The starting design is a nanobody (VHH) modelled against the transcriptional activatory protein BadR from Pseudovibrio. It sits on a largely helical surface, with CDR3 making most of the contacts. Structures and effects on binding are all computed, and none has been tested by experiment. Residues are numbered sequentially along each chain, not by an antibody scheme.

Target sequence: MTSQEVLMDPETTDDKSRVRLWLRLLRASRAIEGELRERLRTTFNVTLPRFDVMAALYREPDGMLMSQLSKYLMVSNGNVTGLIDRLTTDGLVQRTLRDGDRRTSVVLLTEAGRENFEIMAASHRAWVNELLSHFTTKESEVLAETLKVFASDWEGEAR

Starting binder: QVQLQESGGGLVQAGGSLRLSCAASGTLYSIFRMGWYRQAPGKERELVAGIFDSGSTNYADSVKGRFTISRDNAKNTVYLQMNSLKPEDTAVYYCAVKDGDGYNPYLWIEYWGQGTQVTVSS

A model of the two together, with the target as the first chain:
């Protein structure tokens, strides 16, 4: 199937430019994520789902419900119980009862898990800087601000 | 561009009190953690106290019971109330913040202040 029949509009330069932007953002995003995933694997022997779960728990020092983690990981990858069990065995997470609620258990990072994650997160940030080093500071600031304004119009409440 | 403005340092006698403030300004996403670190001459920088946007706090053992961290999210400002100060608390105190979004919890930008001197005389 040729792309000329659906995506080609000979006279609408704005339409073509927006599709081209999307194609380039998608390819760049996939390439960056793939490289970061491989570096996590080779440097720390960690899979992306394990890294993601530790990141979520890092932001939630009071813990997360298994249902919250399951919902989160369905975006990333699906076997939350197995992941938590392995992390618990490794001493990186633990299950406990939520303060003031004896019927609700949460998962949280241990001190070792928090320290381990901070090391990995620092490397991850350094790799992002390296992978984006082709942009000048000015170019990075302009693009980041443009995307921030654009994304806020969607009213995404990802916090 | 983001700037951290620290204030409240100075010279104080042992047993005294100081209150440090650090206001973050500029193009920020969402600050999920703010903290105070200190570095004495010849020593490594160490965490003194941290606070998450949830209000959850942690303290170094050497300051528990004497120091209290708090934050004002509307002003993007973190405070450190330092009571019962000891000569061992003498250091440059640095404010640090972690700015990120909720969709990508593994990625944030760290900003650091230039530091404010705290000197506790005996």
């Amino acid at each position: 199937m040729t792309s000329q029949e659906v995506l080609m509009d000979p006279e609408t330069t704005d339409d073509k430019s927006r599709v081209r932007l999307w194609l380039r953002l998608l390819r760049a995003s996939r390439a960056i994520e793939g490289e970061l995933r491989e570096r996590l694997r080779t440097t720390f022997n960690v899979t992306l789902p394990r890294f993601d779960v530790m990141a979520a728990l890092y932001r939630e020092p009071d813990g997360m419900l298994m249902s919250q983690l399951s919902k989160y990981l369905m975006v990333s990858n699906g076997n939350v119980t197995g992941l938590i069990d392995r992390l618990t065995t490794d001493g990186l997470v633990q299950r406990t009862l939520r303060d003031g609620d004896r019927r609700t258990s949460v998962v949280l990072l241990t001190e070792a898990g928090r320290e381990n994650f901070e090391i990995m997160a620092a490397s991850h940030r350094a790799w992002v800087n390296e992978l984006l080093s082709h942009f000048t500071t000015k170019e990075s600031e302009v693009l980041a601000e443009t995307l921030k304004v654009f994304a806020s119009d969607w009213e995404g409440e990802a916090r | 561009q983001v700037q951290l403005q620290e204030s409240g340092g100075g010279l104080v006698q042992a047993g005294g009190s100081l209150r440090l403030s650090c206001a973050a300004s500029g193009t920020l996403y969402s600050i999920f953690r703010m903290g105070w670190y200190r570095q004495a001459p010849g020593k490594e920088r160490e965490l003194v106290a941290g606070i998450f946007d949830s209000g959850s706090t942690n303290y170094a053992d050497s300051v528990k019971g004497r120091f209290t961290i708090s934050r004002d999210n509307a002003k993007n400002t973190v405070y450190l109330q330092m009571n019962s100060l000891k000569p061992e608390d003498t250091a440059v105190y640095y404010c640090a913040v972690k700015d990120g979004d909720g969709y990508n919890p593994y990625l944030w930008i760290e900003y650091w202040g230039q530091g404010t001197q705290v000197t506790v005389s005996s």

In CDR3, P105 rests on target A55, R59 and Y72, Y106 on target F51, A55, F117 and H124, and W108 on target Y58, F117, A121 and R125. Binder E110 forms a salt bridge with that same R125. From CDR1 and CDR2, F32 and F52 reach target R59 and P61, respectively. Each round makes substitutions in the parent, the best binder so far, and is compared with it.

If we make S to N at position 30, D to E at 99, P to F at 105 and W to Y at 108, do we lose predicted affinity?

Result: Yes, it falls sharply, and the parent stays. The variant cannot be placed reliably on the target. Binder S30 and D99 had little contact to lose, so suspicion falls on the well-engaged positions 105 and 108, though no substitution is isolated.

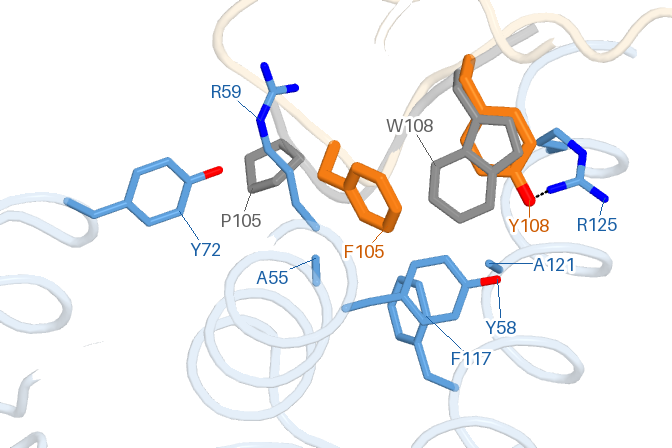
P to F at 105 and W to Y at 108 near target Y58, R59, Y72 and F117, with old side chains gray, new ones orange and target residues blue. Each close-up shows one of several predicted models, with close polar atoms joined by dashes; the discussion ignores those that don't recur across predictions.

Is predicted binding gained or reduced with S to N at position 54, S to A at 56, D to E at 101 and Y to H at 103?

Result: Greatly reduced, so the parent stands. No dependable binding arrangement emerges. Binder D101 had hydrogen-bonded to target R59 through backbone, Y103 had leaned on target A158, and the serines did little. These modest contacts do not explain so large a loss.

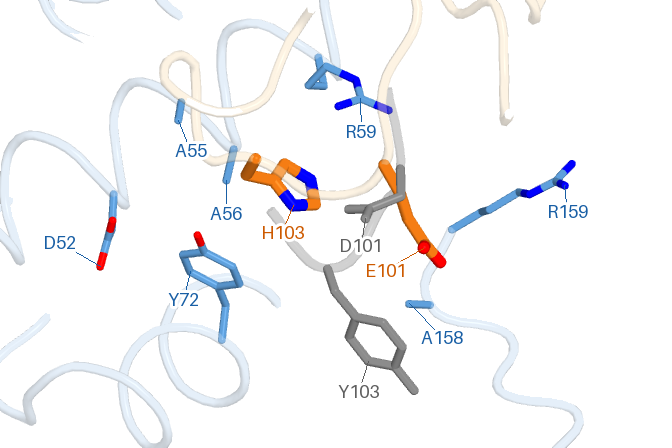
Y to H at 103 and D to E at 101, overlaid on the parent's pose near target R59, Y72 and A158.

Is F to W at position 52, with K to Q at 98, Y to D at 103 and Y to S at 106, a predicted gain-of-affinity combination?

Result: Yes, modelled affinity improves, and this becomes the parent. Binder W52 keeps target P61, adds Y58 and R114, and hydrogen-bonds to the Y58 backbone, as its larger ring and NH group allow. The others give up contacts: Q98 only grazes target Y58, D103 leaves A158, and S106 retains just F51. The tryptophan is a plausible source of the gain, but is not tested alone.

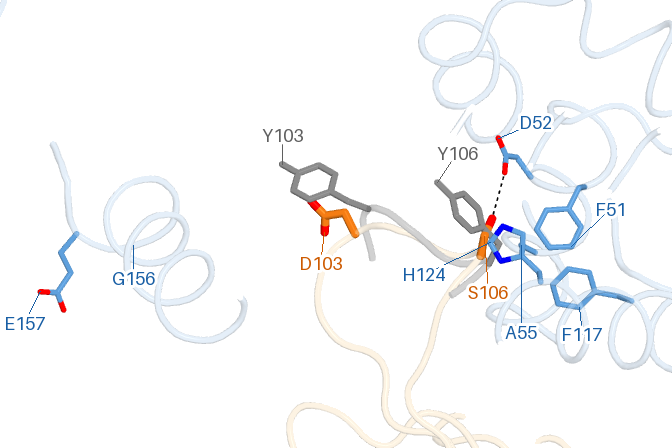
Y to S at 106 and Y to D at 103, with target F51, A55, F117 and H124.

If you tried S to R at position 106, what outcome for binding would you anticipate?

Result: A predicted improvement, which is carried forward. Where serine touched only target F51, arginine lies along L48, F51 and H124 and forms salt bridges with target E33 and D52. The site appears to suit a long side chain that crosses nonpolar surface and ends in a positive charge.

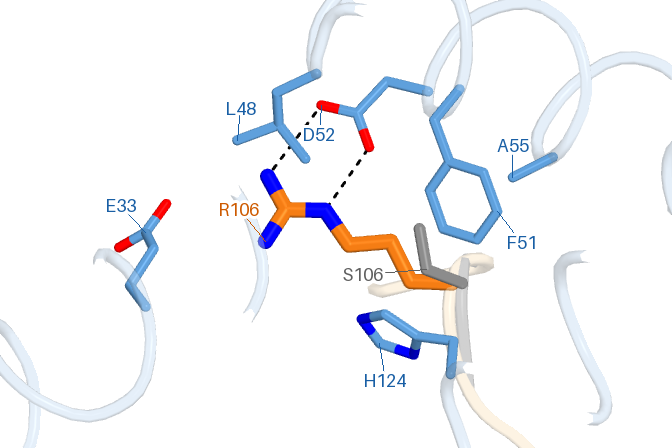
S to R at 106, with target E33, L48, F51, D52 and H124.

Do G to A at position 100, D to N at 103, R to W at 106 and E to R at 110 weaken the modelled interaction?

Result: Yes, severely, and the parent is retained. Binder W106 contacts target F51, D52, A55 and Y72 but cannot replace arginine's salt bridges. Binder R110 pairs with target E118, yet brings positive charge close to R125. Positions 100 and 103 remain marginal. Either disrupted charge pairing could contribute.

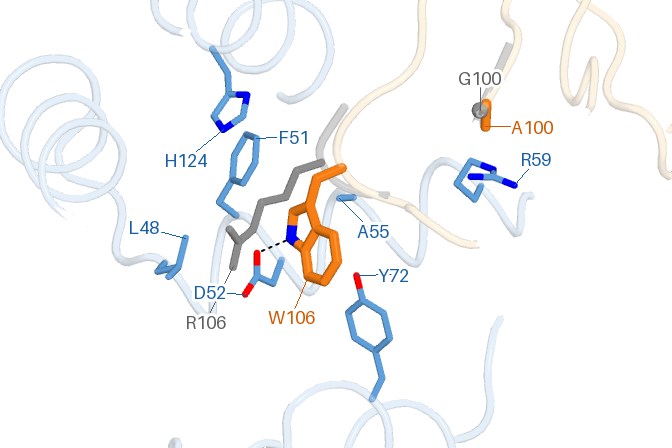
R to W at 106 and G to A at 100, with target F51, D52, A55, R59 and Y72.

If we make E to Y at position 110, do we lose predicted affinity?

Result: Yes, it drops steeply, and the parent stays. Tyrosine still lies against target R125, but the salt bridge is gone, and binder L107 and W108 also lose touch with that arginine. The acid may help hold this whole stretch of CDR3 in place.

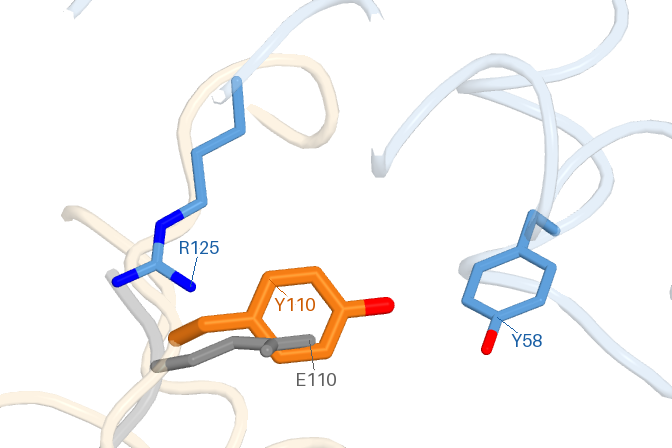
E to Y at 110, with target Y58 and R125.

Is predicted binding gained or reduced with E to R at position 110 alone?

Result: Reduced, so the parent stands. Binder R110 again finds target E118 while sitting near the like-charged R125. Binder R33 gains bonds to target Y58 and E118, but P105 and L107 let go of target R59. The new salt bridges may explain why this costs less than tyrosine, though both results point to glutamate as the better partner for R125.

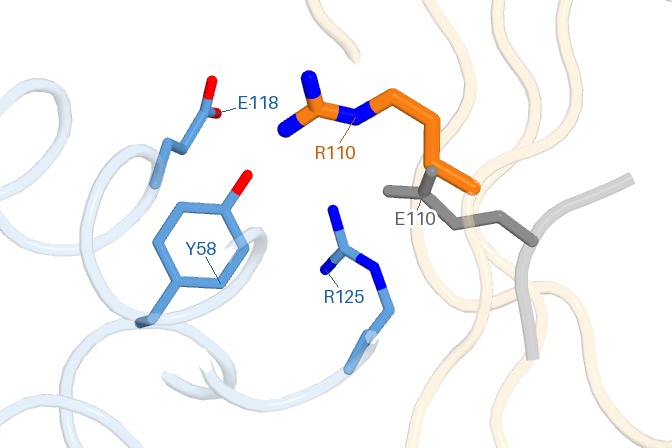
E to R at 110, with target Y58, E118 and R125.

Is Y to E at position 29, with W to V at 108, a predicted gain-of-affinity pair?

Result: No, modelled affinity declines, and neither is kept. Binder E29 turns a packing contact with target K148 into a salt bridge. Valine, however, only brushes target R125, where tryptophan also covered Y58, F117 and A121. Losing that broad ring probably outweighs the new charge pair.

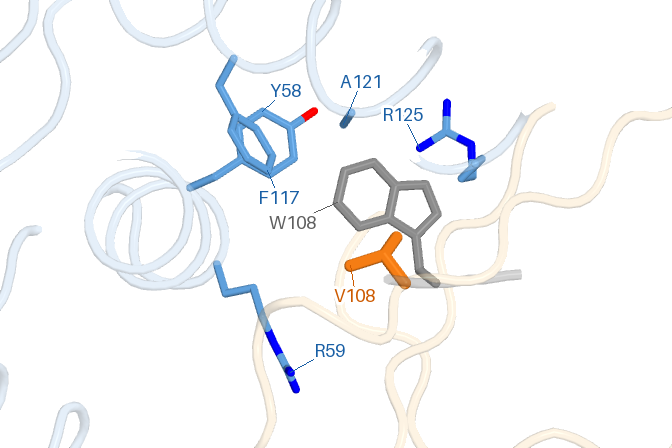
W to V at 108, with target Y58, F117, A121 and R125.

If you tried F to L at position 32, G to E at 100, N to D at 104 and R to N at 106, what would you anticipate for binding?

Result: A large predicted decline, leaving the parent in place. The variant finds no convincing position on the target. It gives up the binder ring that lay against target Y58 and R59, along with the arginine that reached target E33 and D52. Two new acids near target R59 evidently do not compensate, but the blame cannot be divided.

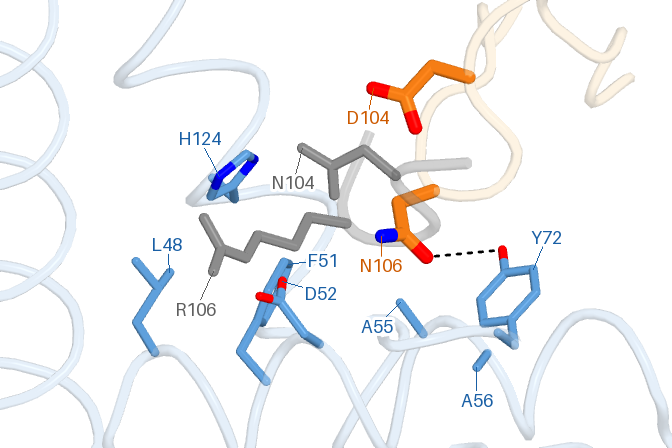
R to N at 106 and N to D at 104, with target L48, F51, D52 and H124.

Does R to Y at position 33 weaken the modelled interaction?

Result: Yes, it does, and arginine stays. Binder R33 only skimmed target Y58 and E118, and tyrosine makes no lasting contact. Binder Y29 also slips off target K148, and E110 lies less closely against R125. Since R33 pairs with target E118 in several other models, its charge may matter more than the parent's light contact suggests.

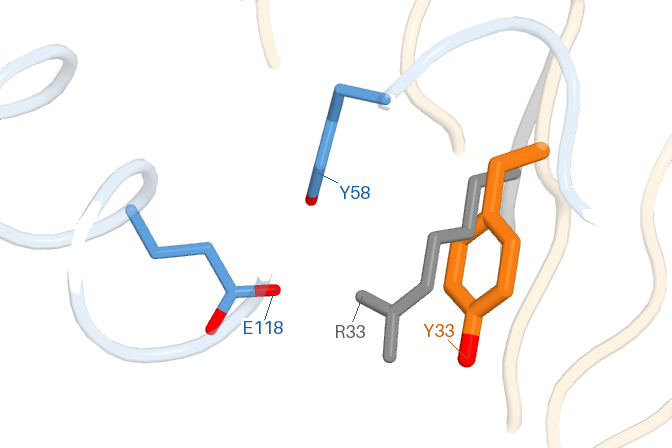
R to Y at 33, with target Y58 and E118.

If we make R to H at position 33, W to I at 52, Q to I at 98 and G to E at 100, do we lose predicted affinity?

Result: Yes, by a wide margin, and the parent is unchanged. The complex cannot be modelled with confidence. Isoleucine at 52 has neither the ring that spanned target Y58, P61 and R114 nor its hydrogen-bond donor. That is a likely cost, although the other three substitutions may share responsibility.

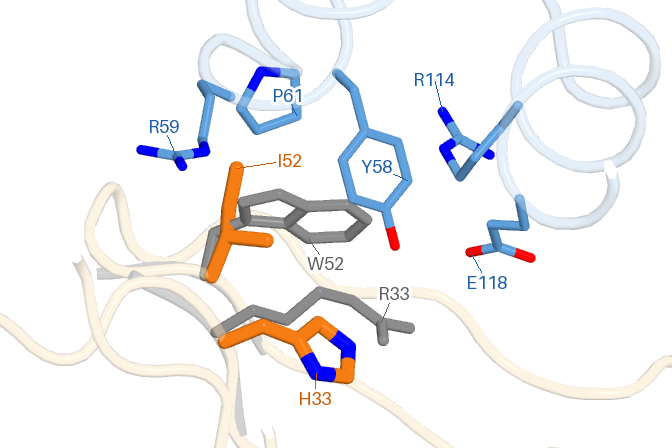
W to I at 52 and R to H at 33, overlaid on the parent's pose near target Y58, P61, R114 and E118.

Is predicted binding gained or reduced with W to F at position 108?

Result: Neither; it is about the same, and the parent keeps tryptophan. Phenylalanine covers the same target residues, Y58, F117, A121 and R125. Nearby, binder R33 and Y37 gain bonds to target E118 while L107 loses contacts. A nonpolar aromatic ring seems sufficient here.

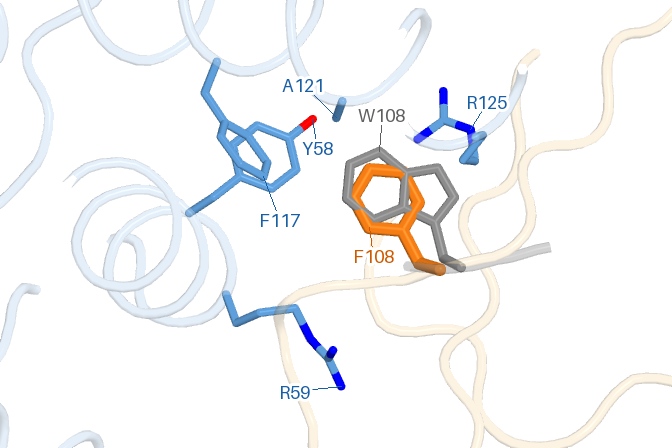
W to F at 108, with target Y58, F117, A121 and R125.

Is S to K at position 56 a predicted gain-of-affinity substitution?

Result: No, modelled affinity is essentially unchanged, and serine stays. Both residues touch target P61, and lysine replaces a hydrogen bond to target D62 with a salt bridge. At this target loop, one polar contact may simply be worth about as much as the other.

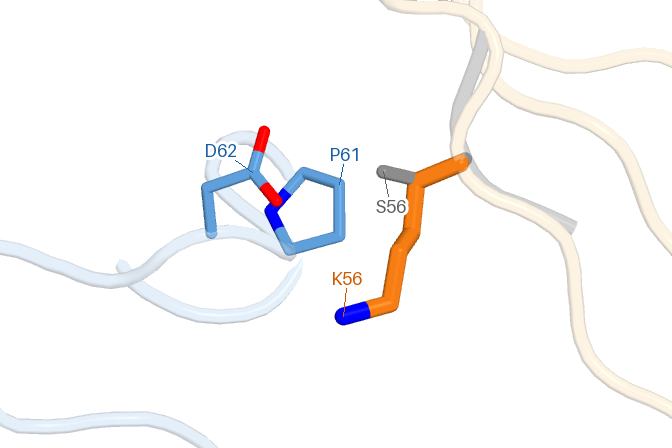
S to K at 56, with target P61 and D62.

If you tried Y to R at position 29, F to Y at 32, P to D at 105 and L to M at 107, what would you anticipate for binding?

Result: A predicted decline, so none is adopted. Binder R29 puts positive charge beside target K148, Y32 loses target Y58, and M107 no longer reaches V128. Binder D105 makes a backbone hydrogen bond to target R59 but abandons proline's packing against A55, A56, R59 and Y72. Repulsion and thinner packing could both contribute.

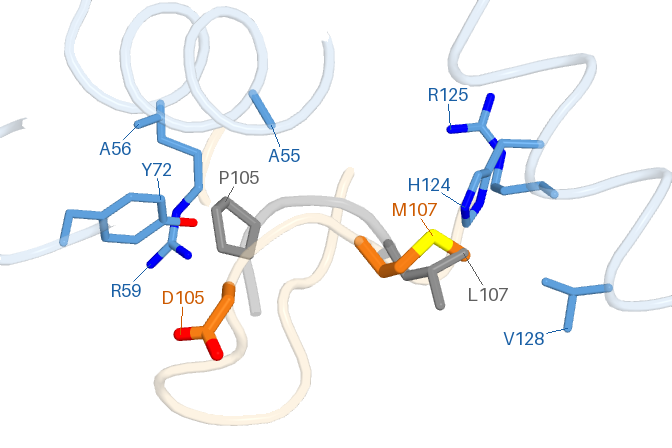
L to M at 107 and P to D at 105, with target A55, R59, Y72, H124 and V128.

Do W to I at position 52 and R to Q at 106 weaken the modelled interaction?

Result: Yes, drastically, and the parent stands. No trustworthy placement is found. The binder loses its ring beside target Y58 and P61 together with its positive charge facing target E33 and D52. Two anchors probably fail at once, and their shares are unknown.

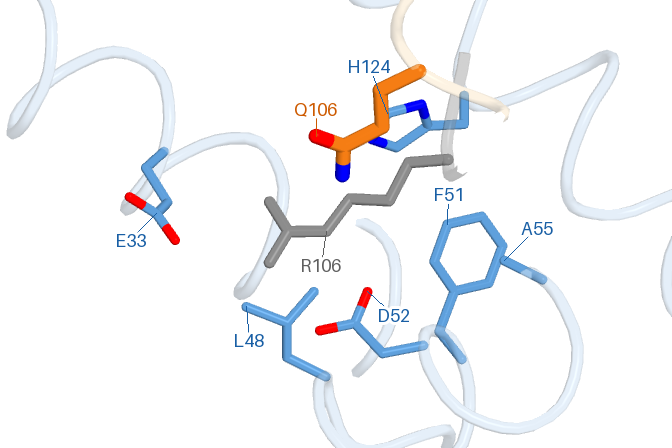
R to Q at 106, overlaid on the parent's pose near target E33, F51, D52 and H124.

If we make N to F at position 104 and P to L at 105, do we lose predicted affinity?

Result: No, we gain it, and this becomes the parent. Binder L105 keeps proline's contacts with target A55, A56, R59 and Y72 and adds a backbone hydrogen bond to R59. Binder D101 regains such a bond, while L107 loses one and Y29 leaves target K148. F104, like the asparagine before it, only grazes R59. The contacts favor leucine as the explanation, but the two substitutions are not separated.

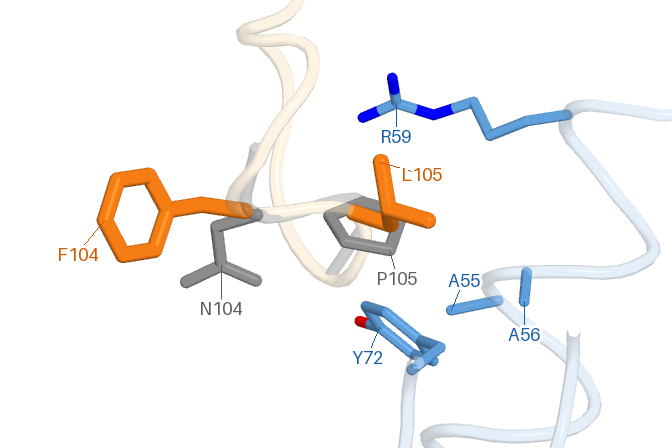
P to L at 105 and N to F at 104, with target A55, A56, R59 and Y72.

That design is the best overall, with a confidently modelled interface and predicted binding far better than at the start. Its new residues are W52, Q98, D103, F104, L105 and R106.

Final binder: QVQLQESGGGLVQAGGSLRLSCAASGTLYSIFRMGWYRQAPGKERELVAGIWDSGSTNYADSVKGRFTISRDNAKNTVYLQMNSLKPEDTAVYYCAVQDGDGDFLRLWIEYWGQGTQVTVSS

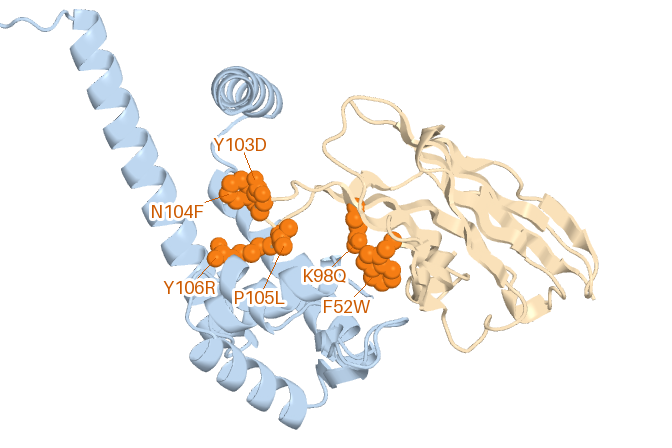
The final complex, with the target pale blue, the binder pale orange and side chains that differ from the start as orange spheres.

What does this target want from a binder? The predictions favor a CDR3 that combines nonpolar packing with opposite charges at either end of its main contact stretch. Arginine at 106 lies along target L48 and F51 and pairs with D52, while glutamate at 110 pairs with target R125. Between them, leucine at 107 covers target H124, R125 and V128, and tryptophan or phenylalanine at 108 covers Y58, F117, A121 and R125. A moderately sized nonpolar residue, such as leucine, suits position 105 against target A55, A56 and Y72. Outside CDR3, the models favor F32 and W52 around target Y58, with arginine kept at 33 and either serine or lysine at 56.

The predictions argue most directly against replacing the acid at 110 with tyrosine or arginine, or the arginine at 33 with tyrosine. Combined substitutions also suggest avoiding loss of the charge at 106, loss of the aromatic rings at 52 and 108, and positive charge next to target K148.